# A nanobody against a gecko lithostathine-like protein

The target was a lithostathine-like protein from the leopard gecko, Eublepharis macularius, possibly represented here by a single domain. Its binding site combined loops, strands and a helix.

Target sequence: MGQVVYLGLCLLGCLIFNPRVEGADDDTVTAKSPCPEGALLFRRNCYEVFSNALPWRSAEKECQTLEEGAHLVSIQDIQELRFLSSYLRRQNAGYNVWIGLHDPVSYRGQNWAWSSGTPYDPSASFWNGWRPSSYSSLCVAISPSGSSRWIQRDCSNPFPYVCKYRPFY

Starting nanobody: QVQLVESGGGLVRPGGSLRLSCAASGSISTFARMGWYRQAPGKQRELVARILSSGYAGYADSVKGRFTISRDNAKNAVYLQMNSLKPEDTAVYYCNAKEYGSLGAEYWGQGTQVTVSS

Every structure and binding effect described here was computed rather than measured. Residues were numbered sequentially along each chain, without an antibody numbering scheme.

On the target, the site took in the loop from Lys32 to Gly38, the stretch from Glu48 to Leu54, a helix and loop spanning Glu62 to Glu67, and Tyr165 with the tail residues Phe168 and Tyr169. The binder approached with its three variable loops, CDR1, CDR2 and CDR3, and with framework residue Leu47. Each step made one or two substitutions in the incumbent, the best binder so far, and was judged against it.

## CDR2 against the target's loop and tail

With lysine in place of Arg50 and glutamate in place of Tyr56, both in CDR2, the binder was predicted to bind far less strongly. Arg50 had formed a salt bridge with target Glu67 and rested on target Phe168, while Tyr56 had lain against target Lys32, Ser33 and Pro34. The variant had no reliable docked position. Lysine kept the charge without arginine's flat guanidinium group, and glutamate removed an aromatic ring, so either could have been responsible.

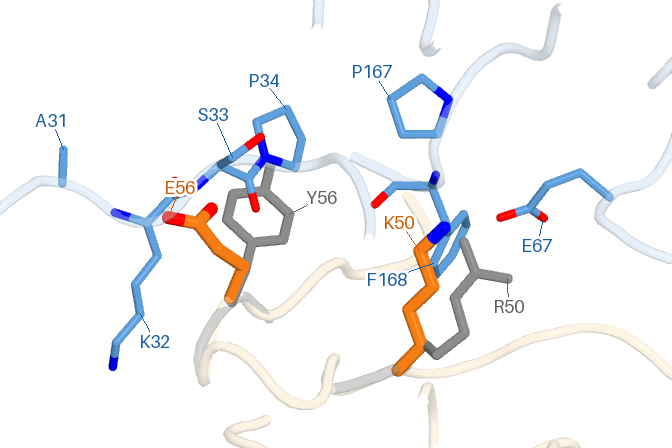
Lys50 and Glu56 overlaid on the earlier pose near target Pro34, Glu67 and Phe168, with old side chains gray, new ones orange and target residues blue. Throughout, dashed lines are the polar contacts of just the one model drawn; some don't hold up in repeat predictions, and the text doesn't count them.

The variant with arginine in place of Gly58, also in CDR2, engaged the target far less strongly in the prediction. Glycine had only grazed target Phe168 and Tyr169, yet its replacement left the complex without a settled arrangement. There was probably little room for a side chain so near the tail.

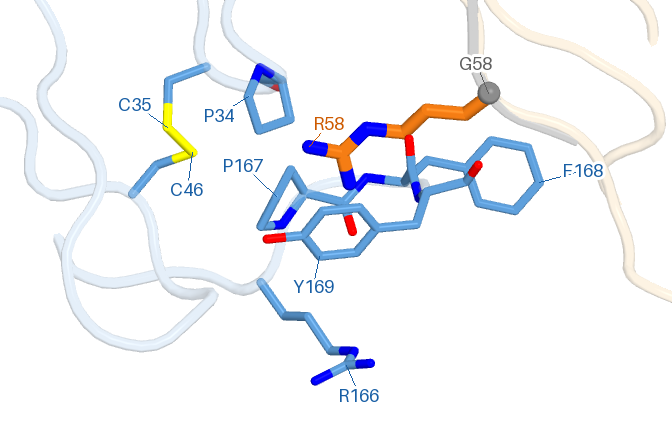
Arginine in place of Gly58, overlaid on the earlier pose near target Phe168 and Tyr169.

Predicted binding with lysine in place of Tyr56 and serine in place of Gly58 worsened sharply. No dependable complex emerged. The pair removed the ring lying along target Lys32 to Pro34 and added a small side chain beside the tail, and their effects could not be separated.

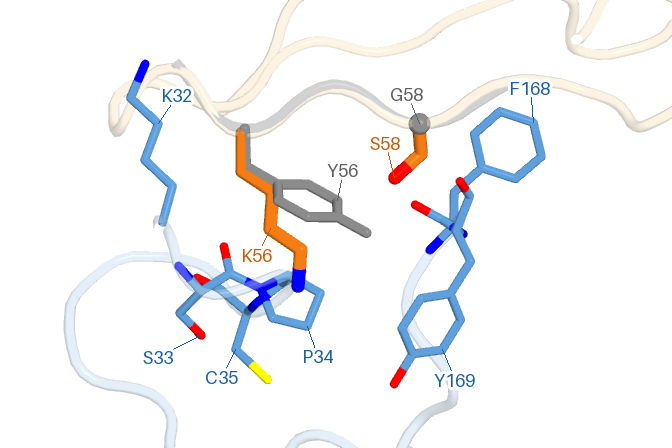
Lys56 and Ser58 overlaid on the earlier pose near target Lys32, Pro34 and Phe168.

Introduced into the incumbent, leucine in place of Gly58 and asparagine in place of Ser102 produced a large loss in computed binding. Ser102, in CDR3, had touched target Phe50 and Glu62 and hydrogen-bonded to target Tyr161. The variant could not be placed with confidence. Crowding at position 58 might have sufficed, so the step said little about asparagine.

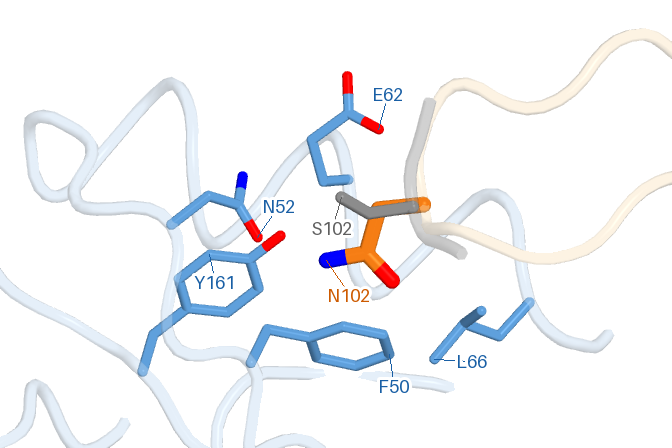
Asparagine in place of Ser102, overlaid on the earlier pose near target Phe50, Glu62 and Tyr161.

Given arginine in place of Tyr56 and isoleucine in place of Tyr59, the binder was expected to bind much less strongly. Its position on the target became uncertain. Tyr59 had formed a backbone-to-backbone hydrogen bond with target Tyr169, which isoleucine could in principle also make. Losing the Tyr56 ring was therefore a plausible cause, although branched isoleucine might also have disturbed the backbone.

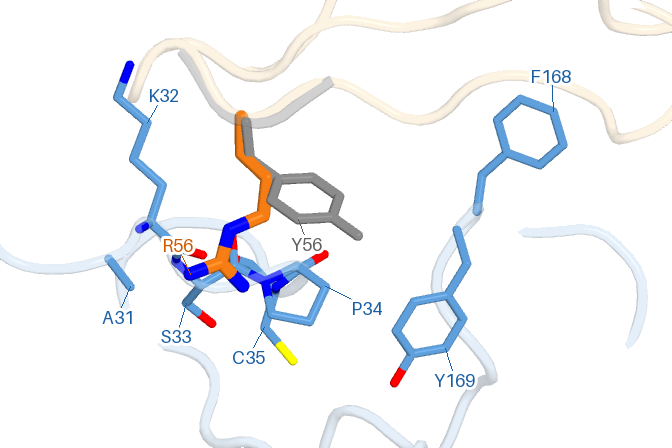
Arginine in place of Tyr56, overlaid on the earlier pose near target Lys32, Ser33 and Pro34.

## Around target Leu66 and Glu67

The variant with glycine in place of Arg33 and lysine in place of Gly55 engaged the target far more weakly in the model. Arg33, in CDR1, had hydrogen-bonded to the backbone of target Leu66, and Gly55, in CDR2, had brushed target Lys32. No convincing binding mode remained. The lost arginine, or a new positive charge beside the target's lysine, could have explained this.

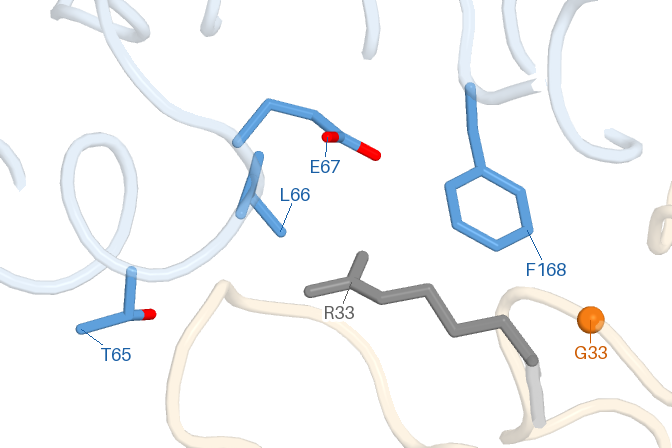
Glycine in place of Arg33, with target Thr65, Leu66 and Glu67.

Computed binding with glycine in place of Arg50 worsened, and docking was again unreliable. This lone substitution removed the side chain that paired with target Glu67 and covered target Phe168. Arginine probably suited the spot because it offered both a charge and a flat surface for an aromatic ring. The starting design remained the incumbent.

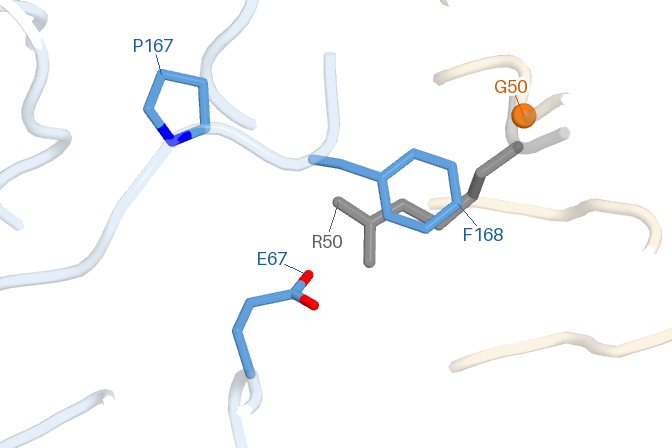
Glycine in place of Arg50, with target Glu67, Pro167 and Phe168.

## The target's helix and tail

Introduced together, threonine in place of Ser53 and arginine in place of Lys98 produced a gain in predicted binding. Position 53, in CDR2, made no lasting contact with either side chain. In CDR3, Lys98 had just reached target Thr65, whereas Arg98 lay against it and formed a hydrogen bond. Meanwhile binder Arg33 exchanged its bond to the target's Leu66 backbone for one to target Tyr165. The contacts pointed toward arginine's broader hydrogen-bonding group, although neither substitution was tested alone. Both entered the incumbent.

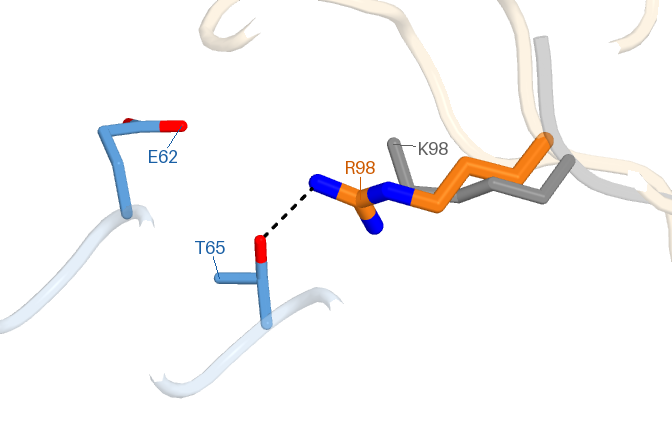
Arginine in place of Lys98, with target Glu62 and Thr65.

With aspartate in place of Gly58, the binder was predicted to bind far less strongly. The light contact with target Phe168 and Tyr169 gave way to an unresolved complex. A short acid had fared like a long base, suggesting that the difficulty lay in space or backbone shape more than in charge.

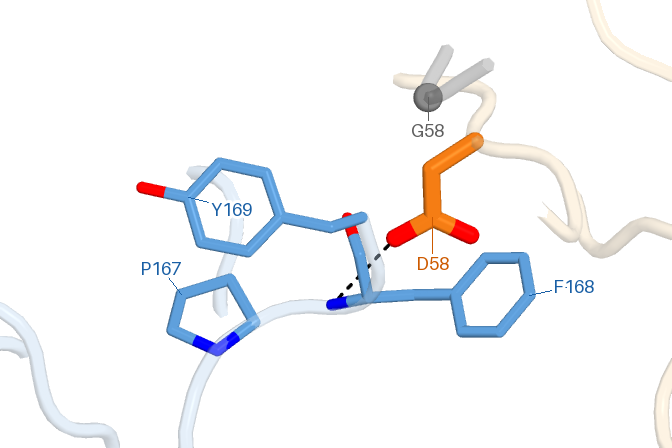
Aspartate in place of Gly58, with target Pro167, Phe168 and Tyr169.

The variant with valine in place of Arg33 and tryptophan in place of Ala57 engaged the target much less strongly in the computation. By now Arg33 formed a salt bridge with target Glu67 alongside its bond to target Tyr165, and valine could supply neither. Ala57, in CDR2, had skimmed target Tyr169, where tryptophan may have been too bulky. The variant lacked a trustworthy pose, and the cause could not be assigned.

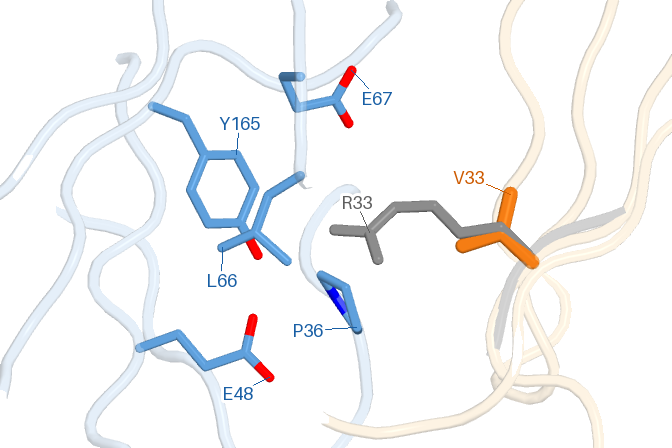
Valine in place of Arg33, overlaid on the earlier pose near target Glu48, Glu67 and Tyr165.

## CDR2 from target Glu37 to the tail

Predicted binding with arginine in place of Thr53 improved. Threonine had made no persistent contact, but arginine formed a salt bridge with target Glu37. Its length and positive charge apparently brought this acidic residue within reach, and the variant became the incumbent.

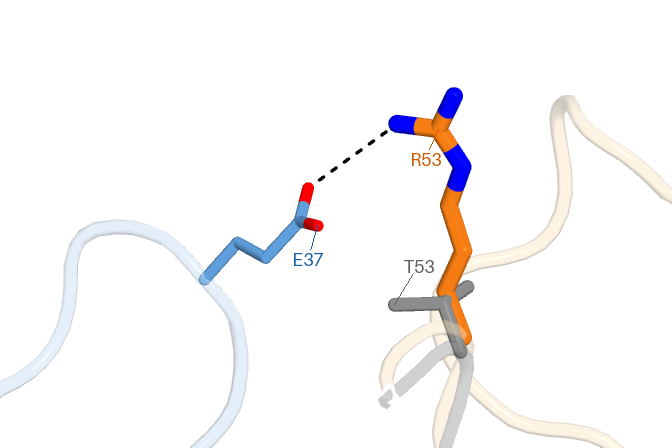
Arginine in place of Thr53, with target Glu37.

Introduced into that incumbent, methionine in place of Gly58 produced a large loss in modelled binding. Even this flexible, nonpolar side chain yielded no credible complex, although target Phe168 and Tyr169 might have seemed suitable neighbours. The likeliest reading was that the position needed glycine's small size or backbone freedom.

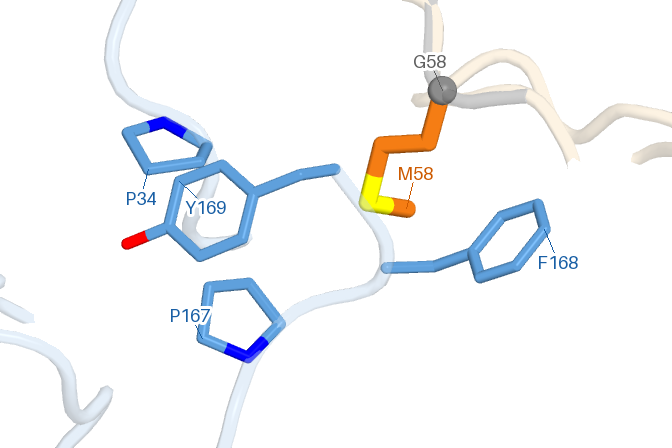
Methionine in place of Gly58, overlaid on the earlier pose near target Phe168 and Tyr169.

Given tyrosine in place of Leu52 and histidine in place of Arg98, the binder was expected to bind far more weakly. Leu52, in CDR2, had nestled against target Cys35, and Arg98 had hydrogen-bonded to target Thr65. The variant's placement was unclear. Tyrosine may have overfilled the leucine's space, or the shorter, mostly neutral histidine may have fallen short of the helix.

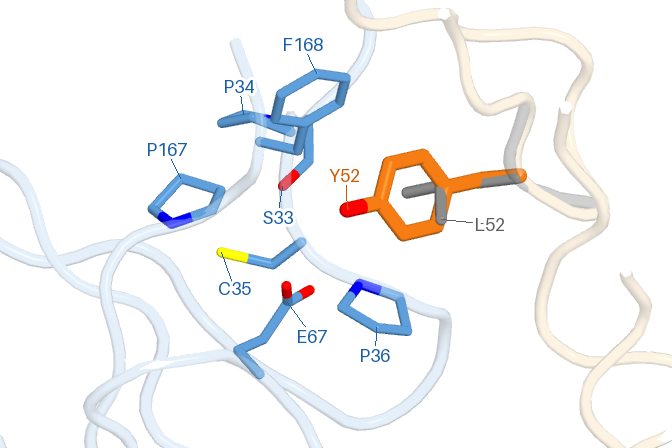
Tyrosine in place of Leu52, overlaid on the earlier pose near target Pro34, Cys35 and Pro36.

## CDR3 along the target's loops and strand

The variant with arginine in place of Tyr100, in CDR3, engaged the target more strongly in the prediction. Tyrosine had made only glancing contact with target Glu37. Arginine hydrogen-bonded to the backbone of target Glu37 and Val49 and formed a salt bridge with target Glu48. A patch of carbonyl and carboxylate oxygens probably suited a positively charged donor better than an aromatic ring. The substitution was carried forward.

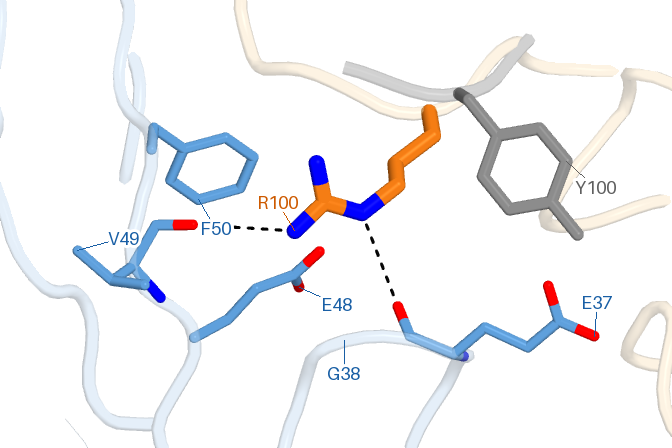
Arginine in place of Tyr100, with target Glu37, Glu48 and Val49.

Computed binding with serine in place of Arg53 and glutamine in place of Gly101 improved. Restoring the original serine gave up the salt bridge to target Glu37, leaving a faint contact. In CDR3, Gly101 had grazed target Phe50, and glutamine just as lightly met target Ser51 and Asn52. Elsewhere, binder Arg33 gained packing against target Pro36 and Leu66. The contacts at the substituted positions did not explain the gain, which may have reflected a shift in overall fit. Both substitutions were kept.

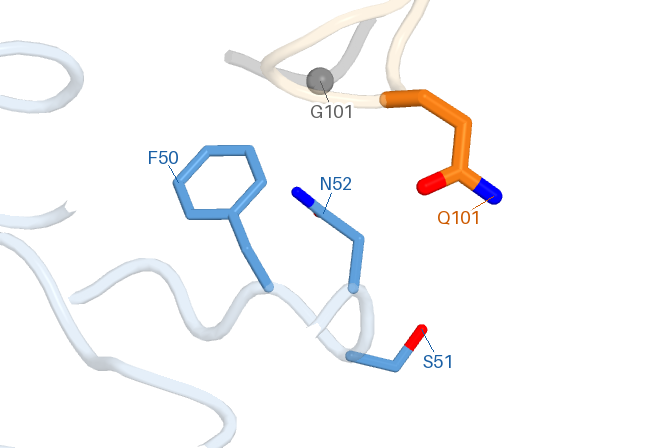
Glutamine in place of Gly101, with target Phe50, Ser51 and Asn52.

## The assembled interface

That variant was the best overall, with a confidently modelled interface and far stronger predicted binding than the starting design. It differed from the start only at Arg98, Arg100 and Gln101.

Final nanobody: QVQLVESGGGLVRPGGSLRLSCAASGSISTFARMGWYRQAPGKQRELVARILSSGYAGYADSVKGRFTISRDNAKNAVYLQMNSLKPEDTAVYYCNARERQSLGAEYWGQGTQVTVSS

Some contacts had shifted along the way. Binder Arg98 now lay on target Leu66. Binder Arg100 kept its hydrogen bond to the target's Glu37 backbone and rested on target Gly38, while target Glu48 paired with binder Arg33.

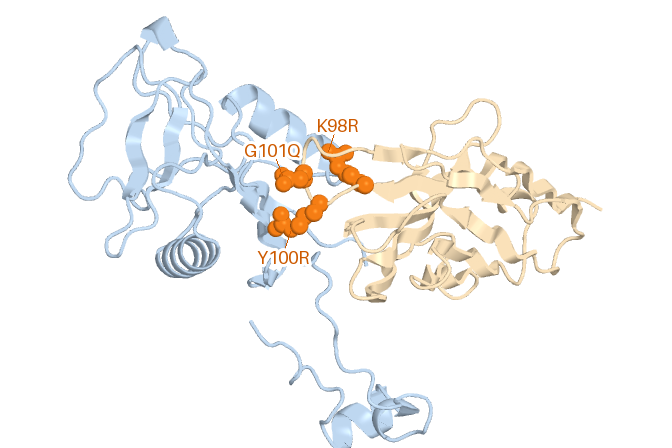
The final complex, with the target pale blue, the binder pale orange and side chains that differ from the start as orange spheres.

## What the target asked of a binder

The predictions favored arginines facing the target's acidic residues and backbone oxygens. Binder Arg33 bridged target Glu48 and Glu67, bonded to Tyr165 and packed against Pro36 and Leu66. Binder Arg50 joined target Glu67 and Phe168, Arg98 met the helix, and Arg100 reached the Glu37 loop. Single substitutions supported Arg50 and Arg100 directly, whereas the evidence for Arg33 and Arg98 came from pairs. The salt bridge from position 53 proved dispensable when Gln101 arrived.

Around these charges, the favored designs kept nonpolar and aromatic packing: binder Leu47 on target Phe168, Leu52 on Cys35 and Pro36, Tyr56 along Lys32 to Pro34, and Leu103 on Leu54 and Glu62. Binder Tyr59 held target Tyr169 through its backbone.

The predictions argued most clearly against replacing binder Gly58, whether with a positive, negative or nonpolar side chain. They also disfavored removing Arg50 and, on the weaker evidence of paired substitutions, losing Arg33 or exchanging the Tyr56 ring for a charged residue.